# Side-chain changes in a minibinder against Mediator complex subunit 10

The target was Mediator complex subunit 10.

Target sequence: MIERDDVDKLERLIGQLDAVFLEIEKLSKKTPNDAVNAFKLNFVNGILNDCNDFLGELYKPFESFNDFNADDLPSNSDVSFIMKQYMQATEKYRSDNIHISIGNWYYNLPEGEGSVAAAPPAKITKK

Starting binder: DNPNTPIDRENYLDLKEFWAGVGRLISRLEEKHRLSPPLQKRLAMVRERFREEQAILEEMYRRSQ

Predicted starting complex, target first:
Amino acid sequence: MIERDDVDKLERLIGQLDAVFLEIEKLSKKTPNDAVNAFKLNFVNGILNDCNDFLGELYKPFESFNDFNADDLPSNSDVSFIMKQYMQATEKYRSDNIHISIGNWYYNLPEGEGSVAAAPPAKITKK
Amino acid sequence: DNPNTPIDRENYLDLKEFWAGVGRLISRLEEKHRLSPPLQKRLAMVRERFREEQAILEEMYRRSQ
Repeated sequence: MIERDDVDKLERLIGQLDAVFLEIEKLSKKTPNDAVNAFKLNFVNGILNDCNDFLGELYKPFESFNDFNADDLPSNSDVSFIMKQYMQATEKYRSDNIHISIGNWYYNLPEGEGSVAAAPPAKITKK
Repeated sequence: DNPNTPIDRENYLDLKEFWAGVGRLISRLEEKHRLSPPLQKRLAMVRERFREEQAILEEMYRRSQ
């Protein structure tokens, strides 16, 4: 069960994560070992921390990793790899909170909160 | 990002190009793919978020001059 405000937050996190990942991935293909500059890293860490808080212990992708330490000089490829794991985790959370009805997908909202359309699951791993 | 955070020209230009890249990617996804309504909504939310980041970046640079 997911609340309507949580649907909005999840959609914002997934969107931000996907967009930044795709730009970092371009950098990772060209200069995989270059360090991500501190301003980009700060933005990425904000997204990752918001994801950790949203996903909780059951869905967060890592137990001991929370965000990057700038002193470690993480590379484009390091950041790309970690962001991809968060993309998979947020998609699993989303997929576990949607259902299909008459050919369309919807979020599993509490009784009385109406309907919110959802994209189909990217991957169905259990059923 | 905080608009009071100092930024030099080199980092400003790099981050400006990064956000512009995000904007071009969003536009290509919107133009090239027939997106379902929920995906269209998601991309609109992302576009608005990154417009805010671009505005913050410009103010950071302005205040650093």

All structures here were modeled, and all binding outcomes were predicted from those models rather than measured.

## Thr5 to Phe, Pro38 to Leu

Phenylalanine in place of the binder's Thr5, with leucine in place of Pro38, was predicted to destabilize the complex severely. Thr5 had grazed target Phe39, while Pro38, in helix 2, had rested on target Ala117 and Ala118. The candidate could not be placed reliably, leaving the cause unclear.

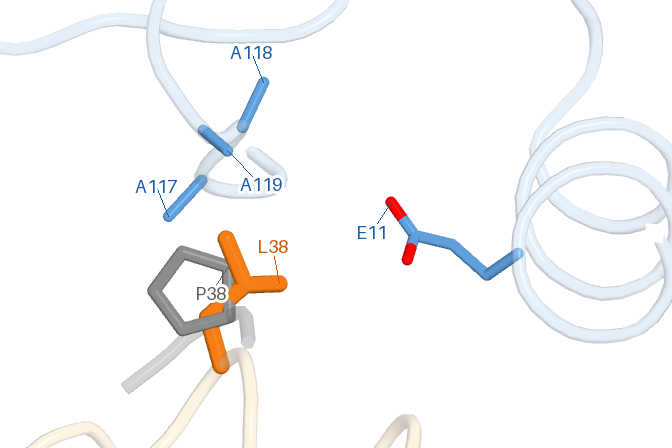
Leucine (orange) in place of Pro38 (gray), near target Ala117, Ala118 and Ala119 (blue). In every panel, a dashed line is a polar contact in that particular model; the text counts only contacts that most of the models share.

## Leu15 to Ile, Glu53 to Lys

Isoleucine in place of Leu15 and lysine in place of Glu53 were expected to hurt badly. The original residues had contacted target Phe39 and Phe43, respectively. No dependable arrangement emerged to distinguish the effects of altered branching and reversed charge.

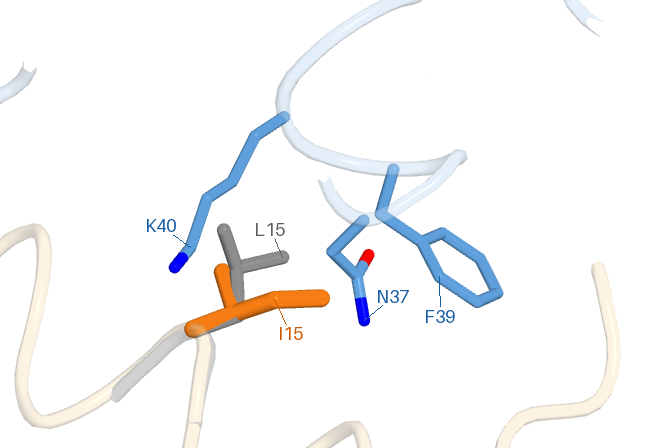
Isoleucine in place of Leu15, near target Asn37, Phe39 and Lys40.

## Phe18 to Trp, Val22 to Thr

With tryptophan in place of Phe18 and threonine in place of Val22, predicted stability fell sharply. Phe18 had sat among target Val20, Glu23, Ile24, Leu27 and Lys40, and Val22 against target Glu23. Without a trustworthy model, neither added bulk nor added polarity could be blamed.

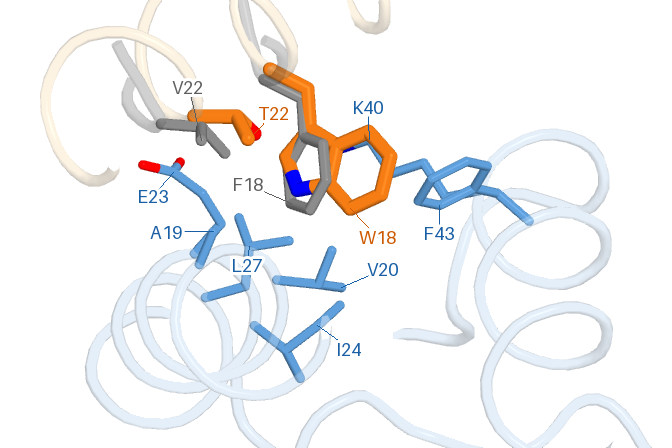
Tryptophan and threonine in place of Phe18 and Val22, near target Val20, Glu23 and Ile24.

## Trp19 to Leu, Arg28 to Gln

Leucine in place of Trp19 and glutamine in place of Arg28 were predicted to stabilize the complex, and this candidate replaced the start as the working design. Leu19 still met target Phe43, while position 28 had no lasting contact before or after. The binder's Phe18, Val22 and Leu25 gained target Phe43, Val20 and Glu23, respectively, although helix 2 lost some packing. Perhaps the pair let helix 1 settle closer.

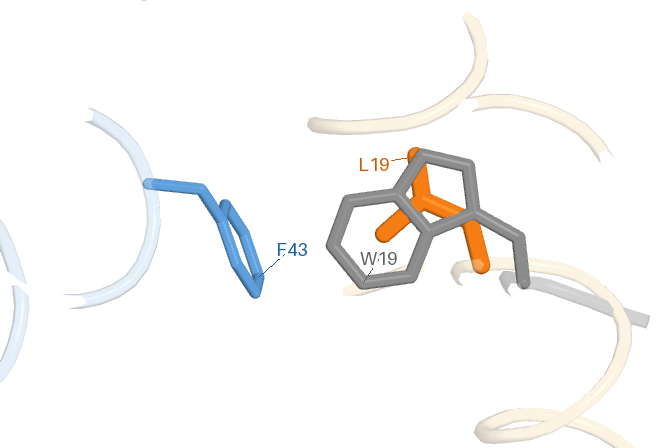
Leucine in place of Trp19, beside target Phe43.

## Asp14 to Ala, Leu15 to Gln

Alanine in place of Asp14, with glutamine in place of Leu15, was expected to hurt greatly. Asp14 had formed a hydrogen bond to target Asn37 and a salt bridge to target Lys40, which Leu15 also touched. Alanine can make neither bond, a plausible cost, though the candidate's position was too uncertain to interpret.

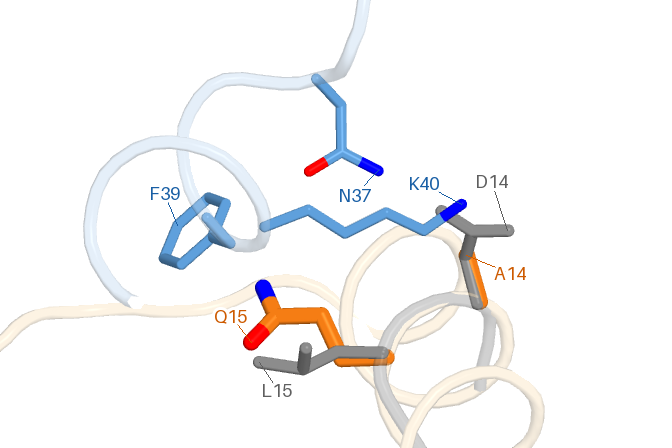
Alanine and glutamine in place of Asp14 and Leu15, overlaid on the earlier pose near target Asn37 and Lys40.

## Asp1 to Leu, Arg49 to Trp

Leucine in place of Asp1 and tryptophan in place of Arg49 were expected to help, and both were carried forward. Leu1 lay against target Phe43, which aspartate had only brushed. Arg49 had leaned on target Arg12, whereas Trp49 reached target Gln16, Phe43 and Ile47. Together, the changes probably covered this largely hydrophobic patch better.

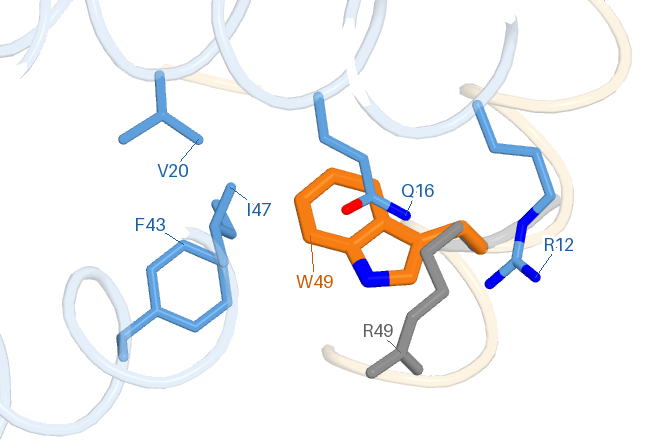
Tryptophan in place of Arg49, near target Arg12, Gln16, Phe43 and Ile47.

## Gly21 to Ser, Arg42 to Met

A candidate with serine in place of Gly21 and methionine in place of Arg42 was predicted to destabilize the complex. Ser21 made fuller contact with target Glu23, but Met42 gave up the salt bridge to target Glu11 and the packing against target Ile14. Those losses may have outweighed the gain.

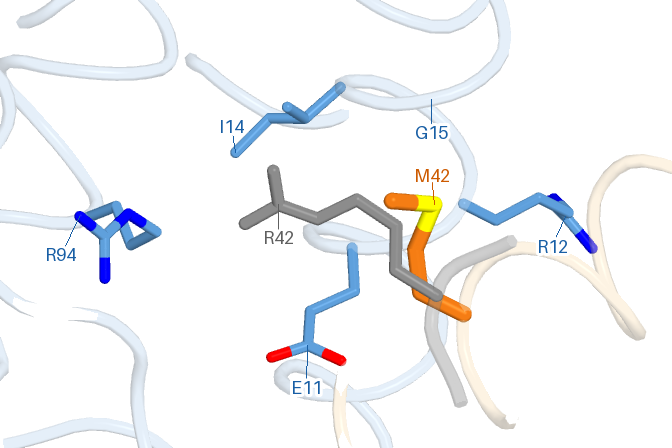
Methionine in place of Arg42, near target Glu11, Ile14 and Gly15.

## Leu29 to Val, Pro38 to Ile

Valine in place of Leu29 and isoleucine in place of Pro38 were expected to hurt. Val29 only skimmed target Leu22. Ile38 picked up target Ala119 as the binder's Leu39 lost it, so the larger side chain seemingly just redistributed contact along that target loop.

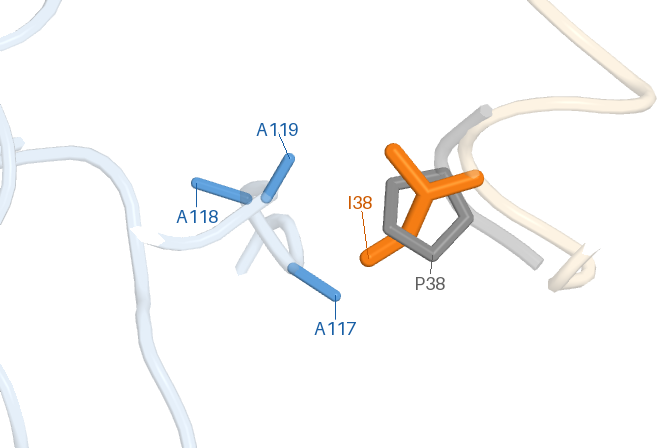
Isoleucine in place of Pro38, beside target Ala117, Ala118 and Ala119.

## Phe18 to Trp, Leu25 to Ala

Tryptophan in place of Phe18, now with alanine in place of Leu25, was predicted to stabilize the complex, and both entered the working design. Trp18 kept target Ile24, Lys40 and Phe43, trading Glu23 and Leu27 for Val44. Ala25 sat against target Ala19 and Leu22, and the binder's Gln28 gained a hydrogen bond to target Lys26. Since the same tryptophan had fared badly alongside Thr22, its value apparently depended on the surrounding binder residues.

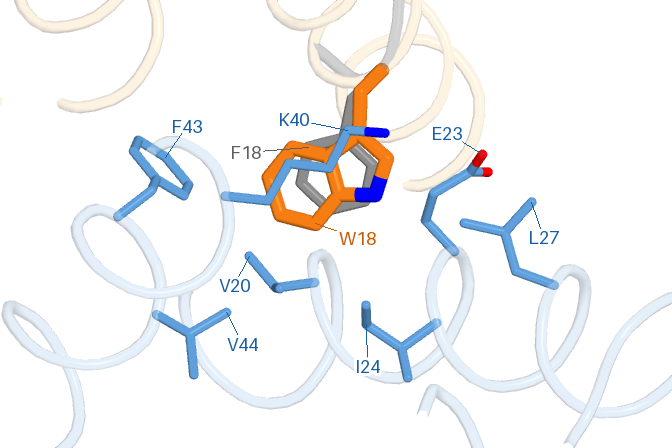
Tryptophan in place of Phe18, among target Ile24, Lys40, Phe43 and Val44.

## Leu19 to Pro, Leu29 to Phe

Proline in place of Leu19 and phenylalanine in place of Leu29 brought a large predicted destabilization. Leu19 had touched target Phe43, and Leu29 target Asp18, Ala19 and Leu22; neither replacement held a contact. Proline lacks a backbone amide hydrogen and may have distorted helix 1, though its effect was not isolated.

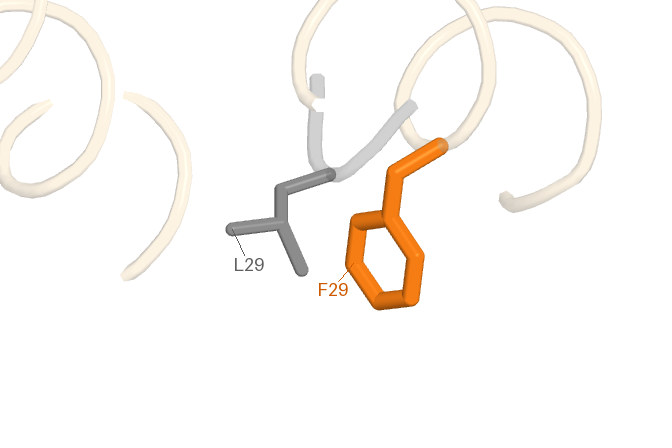
Phenylalanine in place of Leu29, with the old binder overlaid on the new pose and no target residue close enough to draw.

## Trp18 to Tyr, Met45 to Trp

Tyrosine in place of Trp18 and tryptophan in place of Met45 were expected to make little difference, and were not kept. Tyr18 retained target Lys40 and Phe43 but exchanged Ile24 and Val44 for Leu27. Position 45 moved from target Asp8 and Glu11 to Arg12. Another aromatic ring thus seemed acceptable at position 18.

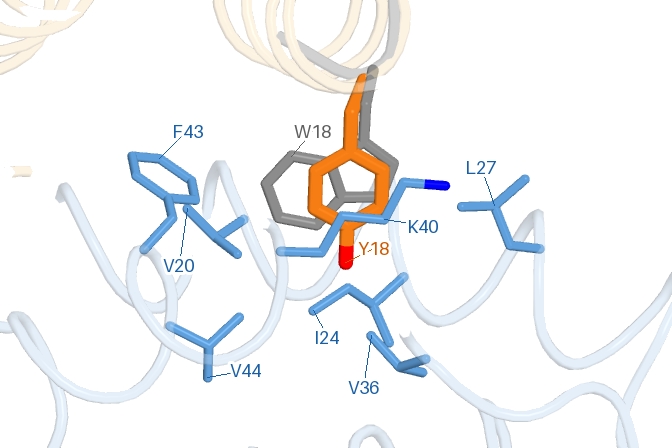
Tyrosine in place of Trp18, near target Leu27, Lys40 and Phe43.

## Asn11 to Met, Arg42 to Tyr

The complex was predicted to lose stability with methionine in place of Asn11 and tyrosine in place of Arg42. Met11 stayed on target Phe39. Tyr42 touched target Asp8 and Glu11 but lost Ile14, Gly15 and the salt bridge. A new bridge from binder Lys41 to target Asp8 apparently failed to compensate.

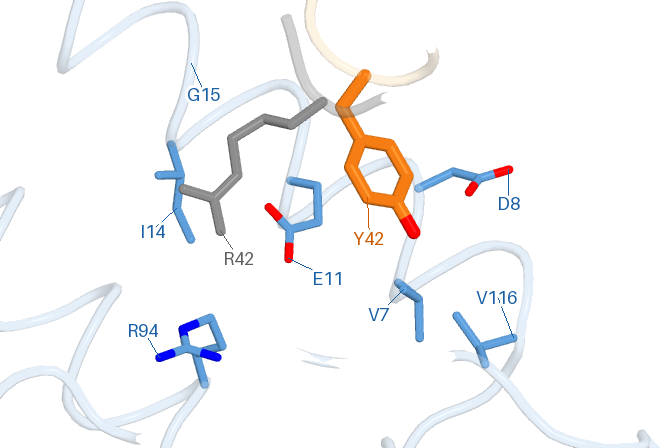
Tyrosine in place of Arg42, near target Asp8, Glu11 and Ile14.

## Asn11 to Glu, Leu19 to Met

Glutamate in place of Asn11 and methionine in place of Leu19 left predicted stability about level, so the working design stood. The new side chains preserved packing against target Phe39 and Phe43, respectively, suggesting some latitude at both positions.

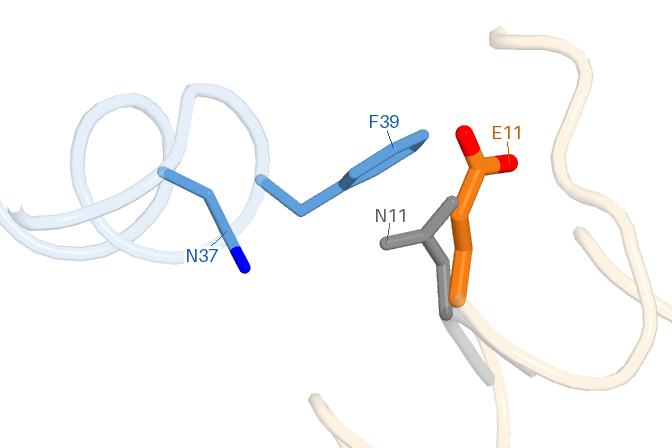
Glutamate in place of Asn11, beside target Asn37 and Phe39.

## Trp18 to Val, Arg42 to Asp

Valine in place of Trp18 and aspartate in place of Arg42 were expected to hurt severely. Val18 reached only target Lys40, losing Ile24, Phe43 and Val44. Asp42 set a negative charge beside target Glu11, where the salt bridge had been. Lost packing and repulsion probably both contributed.

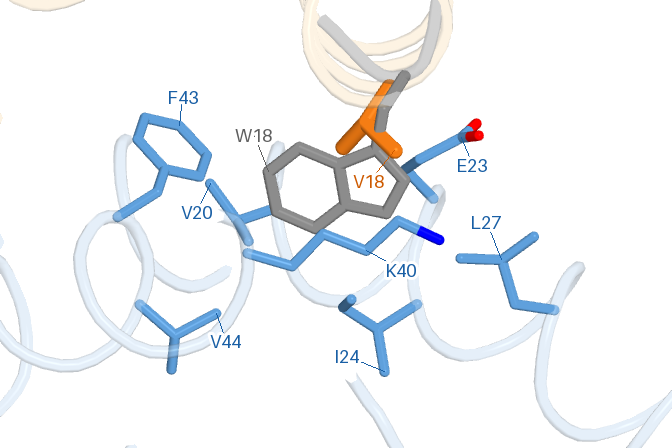
Valine in place of Trp18, near target Ile24, Lys40, Phe43 and Val44.

## Asn11 to Leu, Glu53 to Lys

Leucine in place of Asn11, with lysine in place of Glu53, was predicted to be roughly neutral and was not adopted. Their respective contacts with target Phe39 and Phe43 persisted. Tolerance of Lys53 here cast suspicion on Ile15 in the earlier pairing, although the binder had changed since.

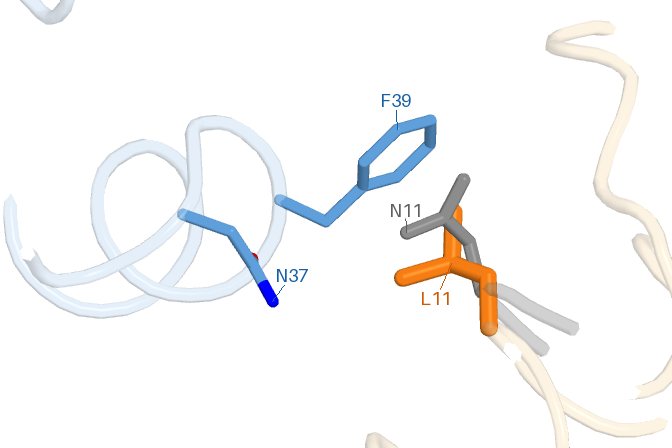
Leucine in place of Asn11, beside target Asn37 and Phe39.

## Leu19 to Lys, Gln28 to His

Lysine in place of Leu19 and histidine in place of Gln28 were expected neither to help nor to hurt appreciably, and were left out. Lys19 still lay on target Phe43, presumably through its aliphatic stem. His28 lost the hydrogen bond to target Lys26, which suggested that bond was dispensable.

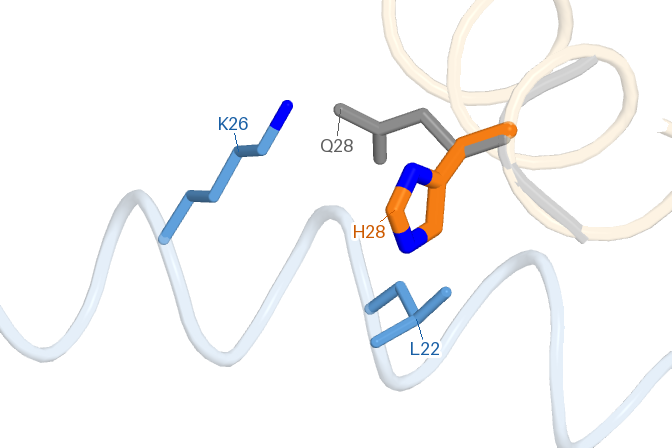
Histidine in place of Gln28, near target Leu22 and Lys26.

## Leu29 to Tyr, Trp49 to Leu

Tyrosine in place of Leu29 and leucine in place of Trp49 were predicted to destabilize the complex greatly. Tyr29 kept only a glancing contact with target Leu22. Leu49 met target Arg12 and Gln16 but no longer Phe43 or Ile47. Either loss of packing could have been responsible.

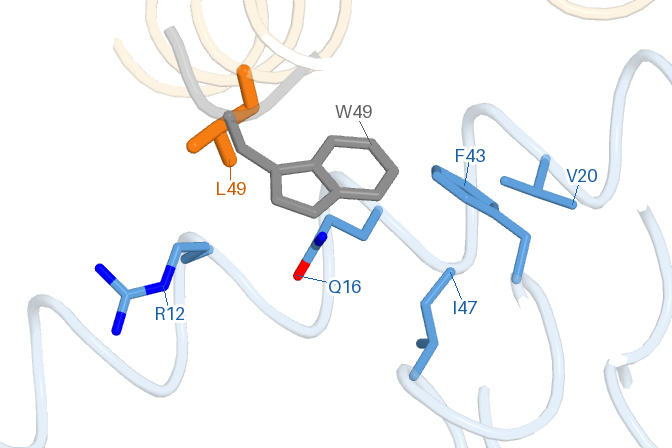
Leucine in place of Trp49, near target Arg12, Gln16, Phe43 and Ile47.

## What this target wants from a binder

The best design carried Leu1, Trp18, Leu19, Ala25, Gln28 and Trp49. Its interface was modeled with confidence, and its complex was predicted to be far more stable than the starting one.

Final binder: LNPNTPIDRENYLDLKEWLAGVGRAISQLEEKHRLSPPLQKRLAMVREWFREEQAILEEMYRRSQ

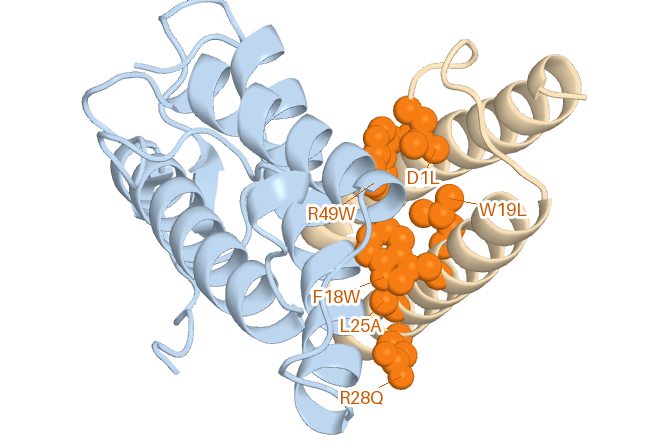
The final complex, with the target pale blue, the binder pale orange and changed side chains as orange spheres.

Because changes came in pairs, preferences at single positions remained inferences. The predictions favored hydrophobic coverage around target Phe43: a large aromatic at binder position 18, tryptophan at 49 reaching target Ile47, and leucines at 1 and 19 alongside. Against target Ala19 and Leu22, they favored alanine at 25, in company with Trp18, and leucine at 29.

They also favored keeping the binder's salt bridges, from Arg42 to target Glu11 and from Asp14 to target Lys40, along with its Leu15 and Pro38. Positions 11, 28, 45 and 53 appeared permissive, and 19 accepted methionine or lysine. The predictions went against candidates with proline at 19, a small side chain at 18, an aromatic at 29, leucine at 49, or any tested replacement for Arg42.